Interviewer: The target is Activator of Hsp90 ATPase homolog 1-like protein from Flavobacterium, or possibly one domain of it: MRKELQSFIIVSAPLEEVFSYFFSLNPTVVLQNIWFVPKNEKNILNTDMIEPGDEELIYFQDGSTALYQLFSLIPRVSFSVHIDEFRSKRFKGFNAMRCHFTFTQLEHNKIIVDCRYQFYMDSSLRQLFFDLFLKGIIQKKLNADLALGADKLHVLV

The starting minibinder is: GPPVEEMTDAQIDAELDKLRKAFNSAEINGDEYFRTSLIEAWKLMGAGQRAEAKAELKKLLEYLAQ

Here is the predicted structure of the unmutated complex.
């Protein structure tokens, strides 16, 4: 069973730079305001030369890992990432997550960044816990991460 | 605020941004009609089709009021 969160923002920057920034972003950053989740070791990943089907490890500061899996990549258009095999028991709230990003150019240096995050849980109790305690925290962090990316990428008008 | 028909481009952009922030909050997150219509309004503004963008914005505001 899964829960989905959506967010989008308009970014004032060239499409290639906007795509590159969000493609390199560690998808687990949206979990980082949850007090029991281990901190990411890196918030920016090396995604050069990654092709659909490739897998890499994401590291957390507690020494644990999760498996990053690139499911789809259409350069400057969209990408989808799946993350599972969370090794830390501190991720007891869910088994896997996916993110889907799409990029739409409105005009020169004006890009819609649209994302969907999916969180997979295998029990009704975990789903209830997610709805009551995690959903709002994750949604706010997701919105903030998009805004931070927009601020970092902003081109002077 | 002014009626939609009297909005400037800046006022339209500001109103669309308010609606985006509302979508990114919890209660209407997942409303595909709202999301699609809002993105279409921005596309119309970018294409210079102000009258069509205003019509779409008016539909969105009426949708939220029901």
């Amino acid at each position: 069973m899964r829960k989905e969160l959506q967010s989008f923002i308009i970014v004032s920057a060239p499409l290639e730079e906007v795509f590159s920034y969000f493609f390199s972003l560690n998808p687990t950053v949206v979990l980082q305001n949850i007090w029991f989740v281990p901190k990411n070791e890196k918030n920016i990943l090396n995604t050069d030369m990654i092709e659909p089907g490739d897998e890499e490890l994401i590291y957390f500061q507690d020494g644990s890992t999760a498996l990053y899996q690139l499911f789809s990549l259409i350069p400057r258009v969209s990408f989808s990432v799946h993350i599972d095999e969370f090794r830390s028991k501190r991720f007891k709230g869910f088994n896997a997550m996916r993110c889907h990003f799409t990029f739409t150019q409105l005009e020169h240096n004006k890009i819609i960044v649209d994302c969907r995050y999916q969180f997979y849980m295998d029990s009704s109790l975990r789903q209830l816990f997610f709805d009551l305690f995690l959903k709002g925290i994750i949604q706010k962090k997701l919105n903030a991460d998009l805004a931070l990316g927009a601020d970092k990428l902003h081109v002077l008008v | 605020g002014p009626p939609v028909e009297e909005m400037t481009d800046a006022q339209i952009d500001a109103e669309l941004d308010k609606l985006r922030k509302a979508f990114n909050s919890a209660e209407i997150n997942g409303d595909e009609y709202f999301r699609t219509s809002l993105i279409e309004a921005w596309k119309l503004m970018g294409a210079g089709q102000r009258a069509e963008a205003k019509a779409e914005l008016k539909k969105l505001l009426e949708y939220l009021a029901q």

Designer: Every structure and effect on binding here comes from computation, not experiment.

Interviewer: The first candidate carries R20H and L38M. In the binder's first helix, Arg20 hydrogen-bonds to the backbone of target Phe8 and lies against Phe8 and Ile9. Leu38, in the second helix, also touches Phe8. True or false: these mutations favor binding.

Designer: False; they are predicted to disfavor it. The candidate has no reliable placement on the target. Histidine may be too short for that backbone bond, but either mutation could be responsible.

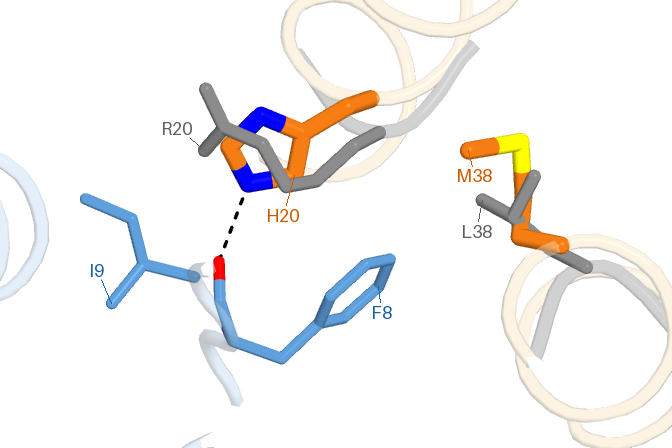
R20H and L38M near target Phe8 and Ile9, with old side chains gray, new ones orange and target residues blue. Only one of the repeated predictions is pictured each time, with dashes for its possible hydrogen bonds; the text counts only contacts that most of the models share.

Interviewer: Binder Glu32, in the second helix, hydrogen-bonds to target Gln6 and forms a salt bridge with Arg116, though it sits near the like-charged Glu4. Does E32M outperform the running best?

Designer: No, it is predicted to underperform, and its position is uncertain. Methionine cannot form the salt bridge, which probably matters more than relieving repulsion from Glu4.

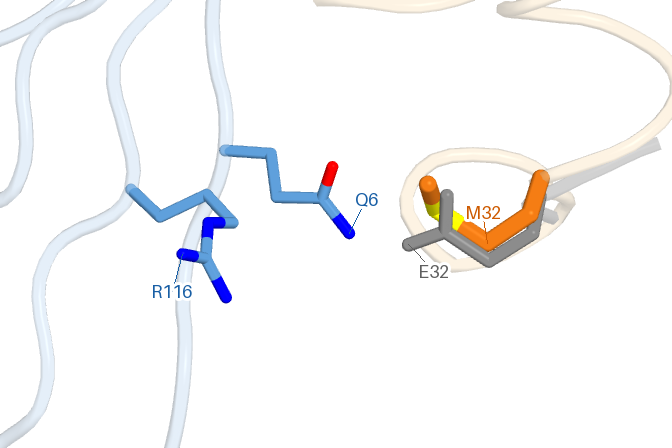
E32M beside target Gln6 and Arg116.

Interviewer: R20Q with E32Q changes the binder's links to target Phe8, Gln6 and Arg116. Is this a stronger or weaker binder?

Designer: Weaker, by prediction, with no dependable pose. Glutamine can still hydrogen-bond, but it lacks arginine's reach and glutamate's charge. Either loss might matter.

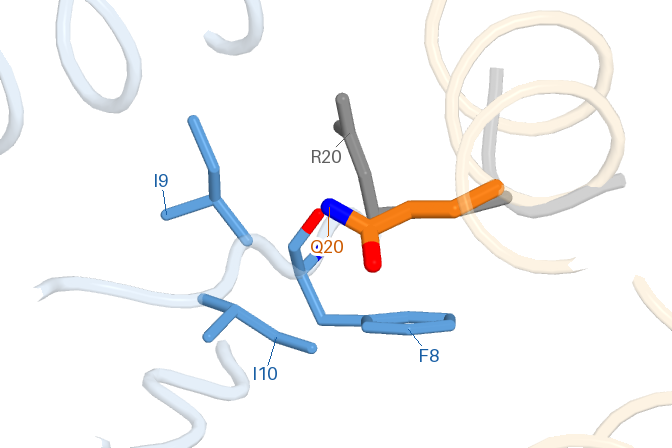
R20Q laid onto the earlier design's pose, near target Phe8, Ile9 and Ile10.

Interviewer: Next come K43T and G46L, in the binder's second helix. Lys43 rests on target Leu106, while Gly46 grazes Leu106 and Glu107. Is this predicted to be the better binder?

Designer: No, predicted worse, and the binding geometry is unresolved. Threonine may fall short of Leu106, or leucine may crowd that edge.

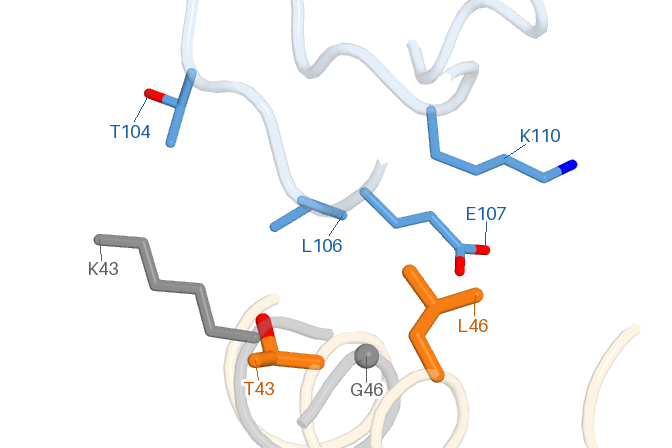
K43T and G46L near target Leu106 and Glu107.

Interviewer: Binder Phe23, in the first helix, lies against target Gln6 and Phe8. Asn29, in the following loop, touches Gln6 and hydrogen-bonds to its backbone. F23M with N29E: good idea or bad idea?

Designer: Bad idea; predicted binding drops, and no clear pose emerges. Plausible costs are losing the aromatic ring and bringing another negative charge near target Glu4.

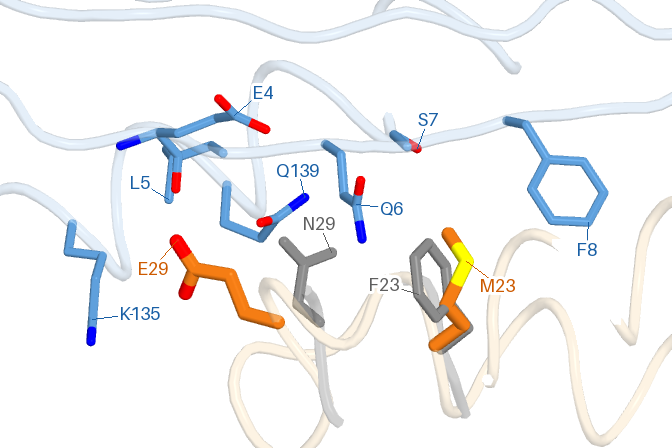
F23M and N29E near target Glu4, Gln6 and Phe8.

Interviewer: Rate R20N, E32Y and G46P together as positive, negative or null for affinity. The original residues meet target Phe8 and Ile9, Gln6 and Arg116, and the edge of Leu106, respectively.

Designer: Negative, most likely. The prediction cannot place this candidate reliably. It shortens residue 20, removes a charge and puts proline in a helix, so no single cause stands out.

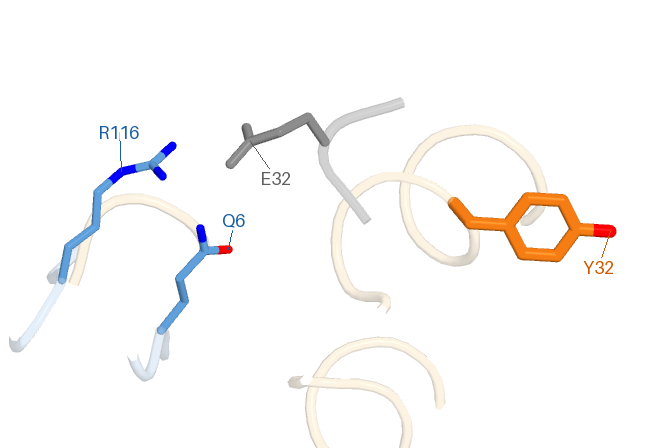
E32Y laid onto the earlier design's pose, beside target Gln6 and Arg116.

Interviewer: True or false: E32V with L38P favors binding. These replace the binder's partner for target Arg116 and one of its contacts with Phe8.

Designer: False; predicted binding falls, with no trustworthy pose. Valine cannot pair with arginine, and proline may distort the second helix.

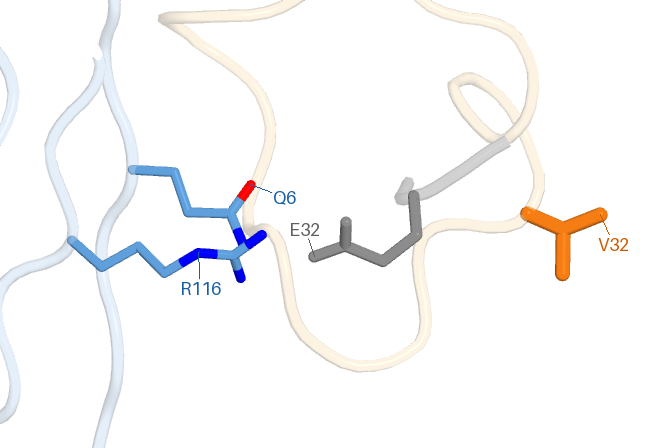
E32V laid onto the earlier design's pose, beside target Gln6 and Arg116.

Interviewer: Now A41I, W42Y and E56A. Binder Trp42 covers target Phe8, Ile10 and Leu106. Neighboring Ala41 and third-helix Glu56 make no steady target contact. Does this candidate outperform the starting design?

Designer: Yes, it is predicted to outperform, and all three mutations carry forward. Tyr42 covers the same hydrophobic patch, while Ile41 and Ala56 stay clear of the target. Binder Ile39 loses its contact with target Ile112. The smaller ring may fit better, or the other mutations may steady the fold; the contacts don't settle it.

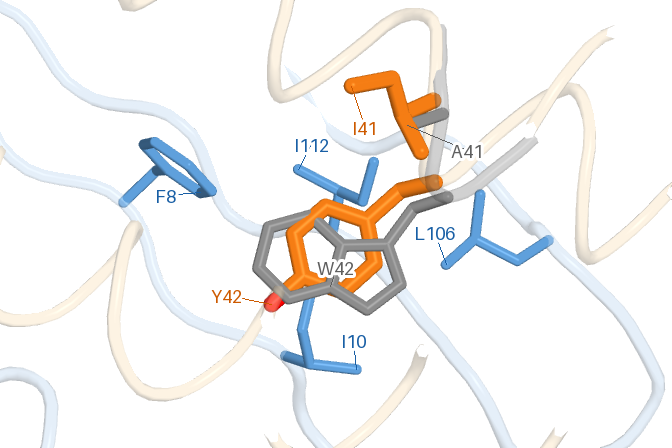
W42Y and A41I near target Phe8, Ile10, Leu106 and Ile112.

Interviewer: R20P with F23W changes two first-helix residues that lie against target Phe8, one also bonding to its backbone. Stronger or weaker than the running best?

Designer: Much weaker, by prediction, with no credible placement. Proline cannot donate a hydrogen bond and may bend the helix, while tryptophan may be too bulky.

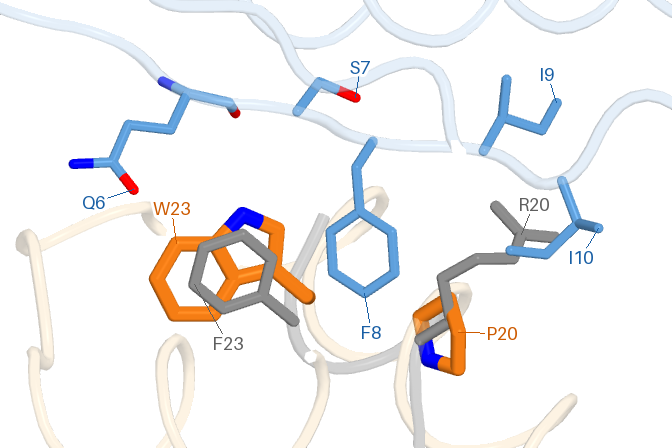
R20P and F23W laid onto the earlier design's pose, along target Gln6 through Ile10.

Interviewer: Binder Ala22, in the first helix, has no steady target contact, and Ile39, in the second, touches target Phe8. Is A22R with I39L predicted to be the better binder?

Designer: Yes, predicted better, so this becomes the running best. Leu39 reaches both Phe8 and Ile112, while Arg22 makes no lasting target contact. The extra hydrophobic packing might help, but neither mutation is tested alone.

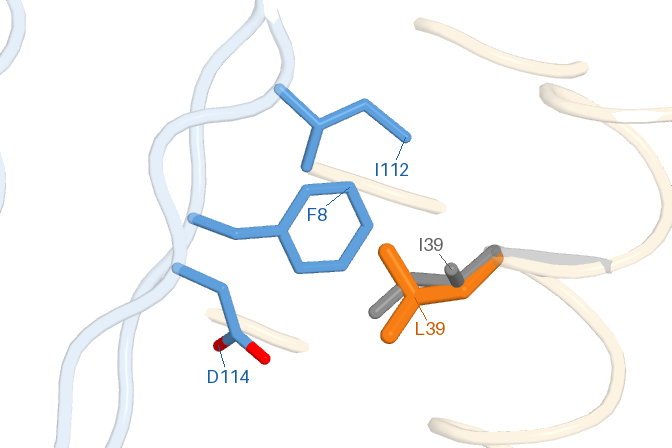
I39L near target Phe8, Ile112 and Asp114.

Interviewer: What about E32F alone, at the binder position linking target Gln6 and Arg116: good idea or bad idea?

Designer: Bad idea; predicted binding drops. Phe32 finds no steady contact with the target. As with methionine, a nonpolar side chain seems a poor trade for a hydrogen bond and a salt bridge.

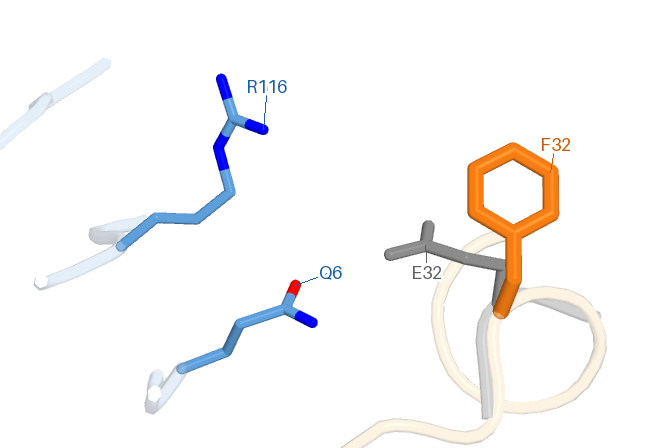
E32F beside target Gln6 and Arg116.

Interviewer: Ile28 sits in the binder's loop, with no steady target contact. Rate I28H as positive, negative or null.

Designer: Positive, the prediction says, and it is kept. His28 makes no steady contact either, but neighboring Asn29 now touches target Leu5 and hydrogen-bonds to Gln139. Binder Arg35 loses a hydrogen bond to target Gln6. The benefit may be indirect, through the loop's shape.

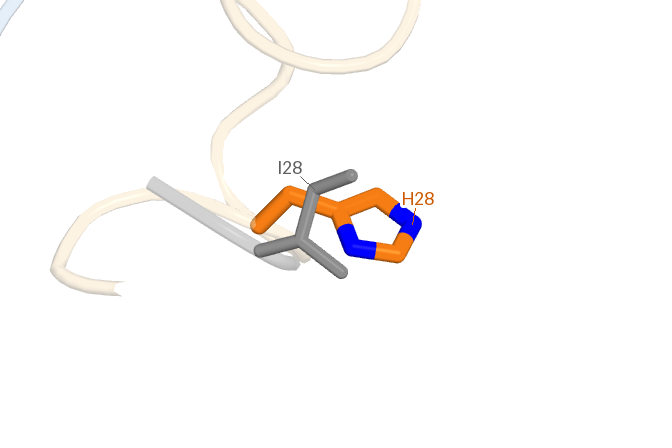
I28H, with no target residue close enough to be drawn.

Interviewer: Binder Ala26, in that loop, rests against target Gln139, and Leu39 touches Phe8 and Ile112. True or false: A26G with L39I favors binding.

Designer: True, as predicted, and both carry forward. Gly26 only brushes Gln139, and the restored Ile39 touches just Phe8. Binder Asn29 gains a hydrogen bond to the backbone of target Glu4 while giving up its packing against Gln6. Glycine may let the loop settle along the target strand, though its share is uncertain. The Ile112 contact appears dispensable.

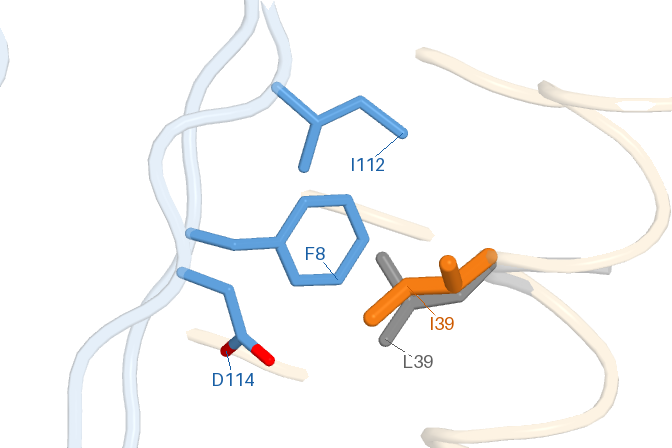
L39I near target Phe8, Ile112 and Asp114.

Interviewer: Binder Asn29 now bonds to the backbones of target Glu4 and Gln6, and Gly46 skims Leu106 and Glu107. Does N29S with G46A outperform the running best?

Designer: No, they are predicted to perform alike, so neither mutation is kept. Ser29 retains only the Glu4 bond, while Ala46 packs against Leu106. A loss and a gain may cancel, or both may be minor.

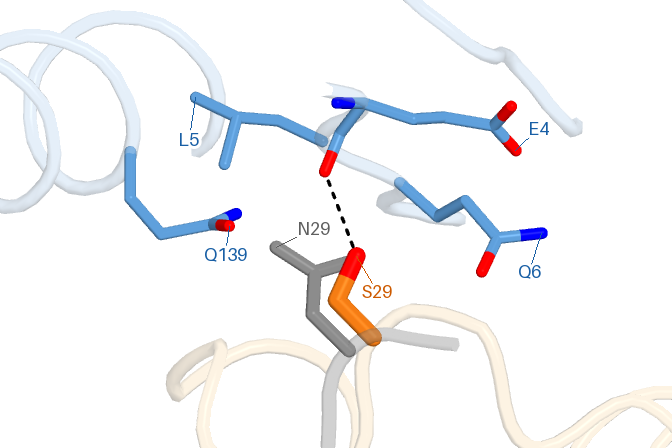
N29S near target Glu4, Leu5, Gln6 and Gln139.

Interviewer: F23L replaces the binder ring lying against target Gln6 and Phe8. Stronger or weaker?

Designer: Weaker, in the prediction. Leu23 still touches Phe8 but no longer Gln6. Phenylalanine's broad, flat ring probably spans the two better.

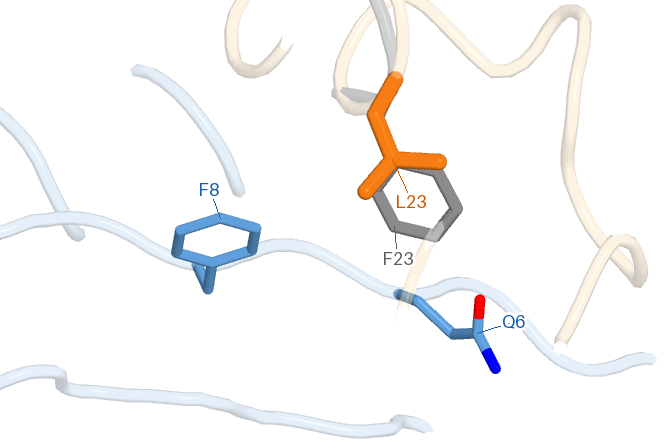
F23L beside target Gln6 and Phe8.

Interviewer: Binder Arg20 bonds to the backbone of target Phe8. Arg35, in the second helix, forms a salt bridge with target Asp114, close to the like-charged Arg116. Is R20W with R35W predicted to be the better binder?

Designer: No, predicted far worse. Trp20 keeps the backbone bond and the packing on Phe8 and Ile9. Trp35 spreads over Gln6, Ser7, Phe8 and Asp114, and binder Ile39 now touches Asp114, but the salt bridge is gone. Binder Asn24 also loses its packing on target Ser7 and its bond to Gln139, and Asn29 loses its bond to Glu4. The bulky rings may displace the binder enough to spoil these contacts.

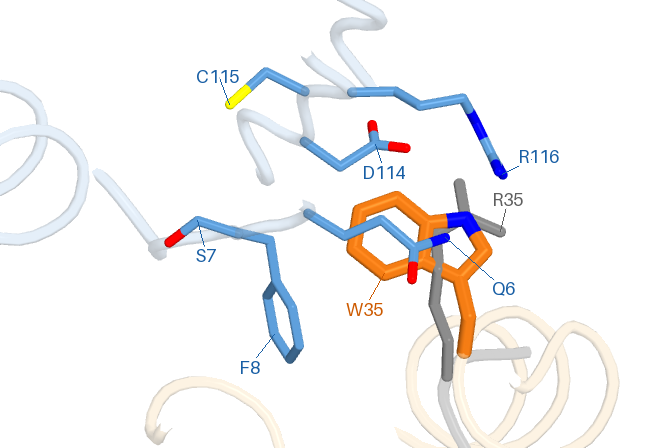
R35W near target Gln6, Ser7, Phe8, Asp114 and Arg116.

Interviewer: Which design comes out best overall?

Designer: The one carrying A22R, A26G, I28H, A41I, W42Y and E56A. It is predicted to bind far better than the start, with a confidently modelled interface: GPPVEEMTDAQIDAELDKLRKRFNSGEHNGDEYFRTSLIEIYKLMGAGQRAEAKAALKKLLEYLAQ

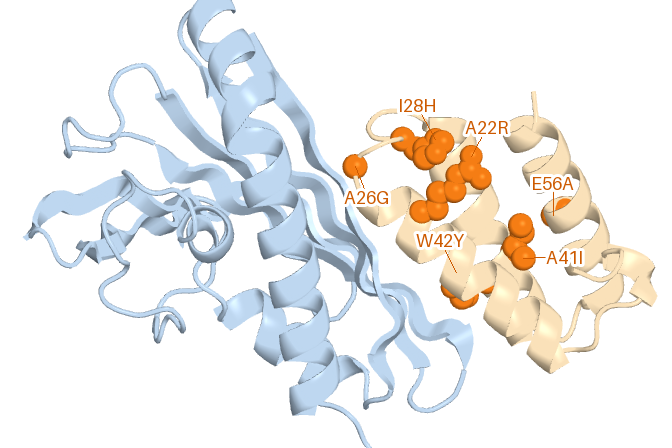
The final complex, with the target pale blue, the binder pale orange and side chains that differ from the start as orange spheres.

Interviewer: What does this target want from a binder?

Designer: The predictions favor hydrophobic packing around target Phe8, with hydrogen bonds along its strand. Binder Phe23, Leu38, Ile39 and Tyr42 surround Phe8, and Tyr42 extends to Ile10 and Leu106. Aromatic rings suit positions 23 and 42, while 39 accepts isoleucine or leucine.

On the polar side, binder Arg20 and Asn24 bond to the backbone of target Phe8, with Asn24 also engaging Ser7, Gln139 and Asn143. Binder Asn29 bonds to target Glu4 and Gln6, and Gly30 to Gln6. The predictions favor keeping an acid at binder position 32 for target Arg116, and probably a base at 35 for Asp114.

They disfavor nonpolar replacements for Glu32 and leucine at 23. Candidates with helix prolines or any replacement for Arg20 also fare worse, though always with other mutations present. Extra bulk is no guarantee of better predicted binding, whereas changes just outside the interface, such as His28 in the loop, can help.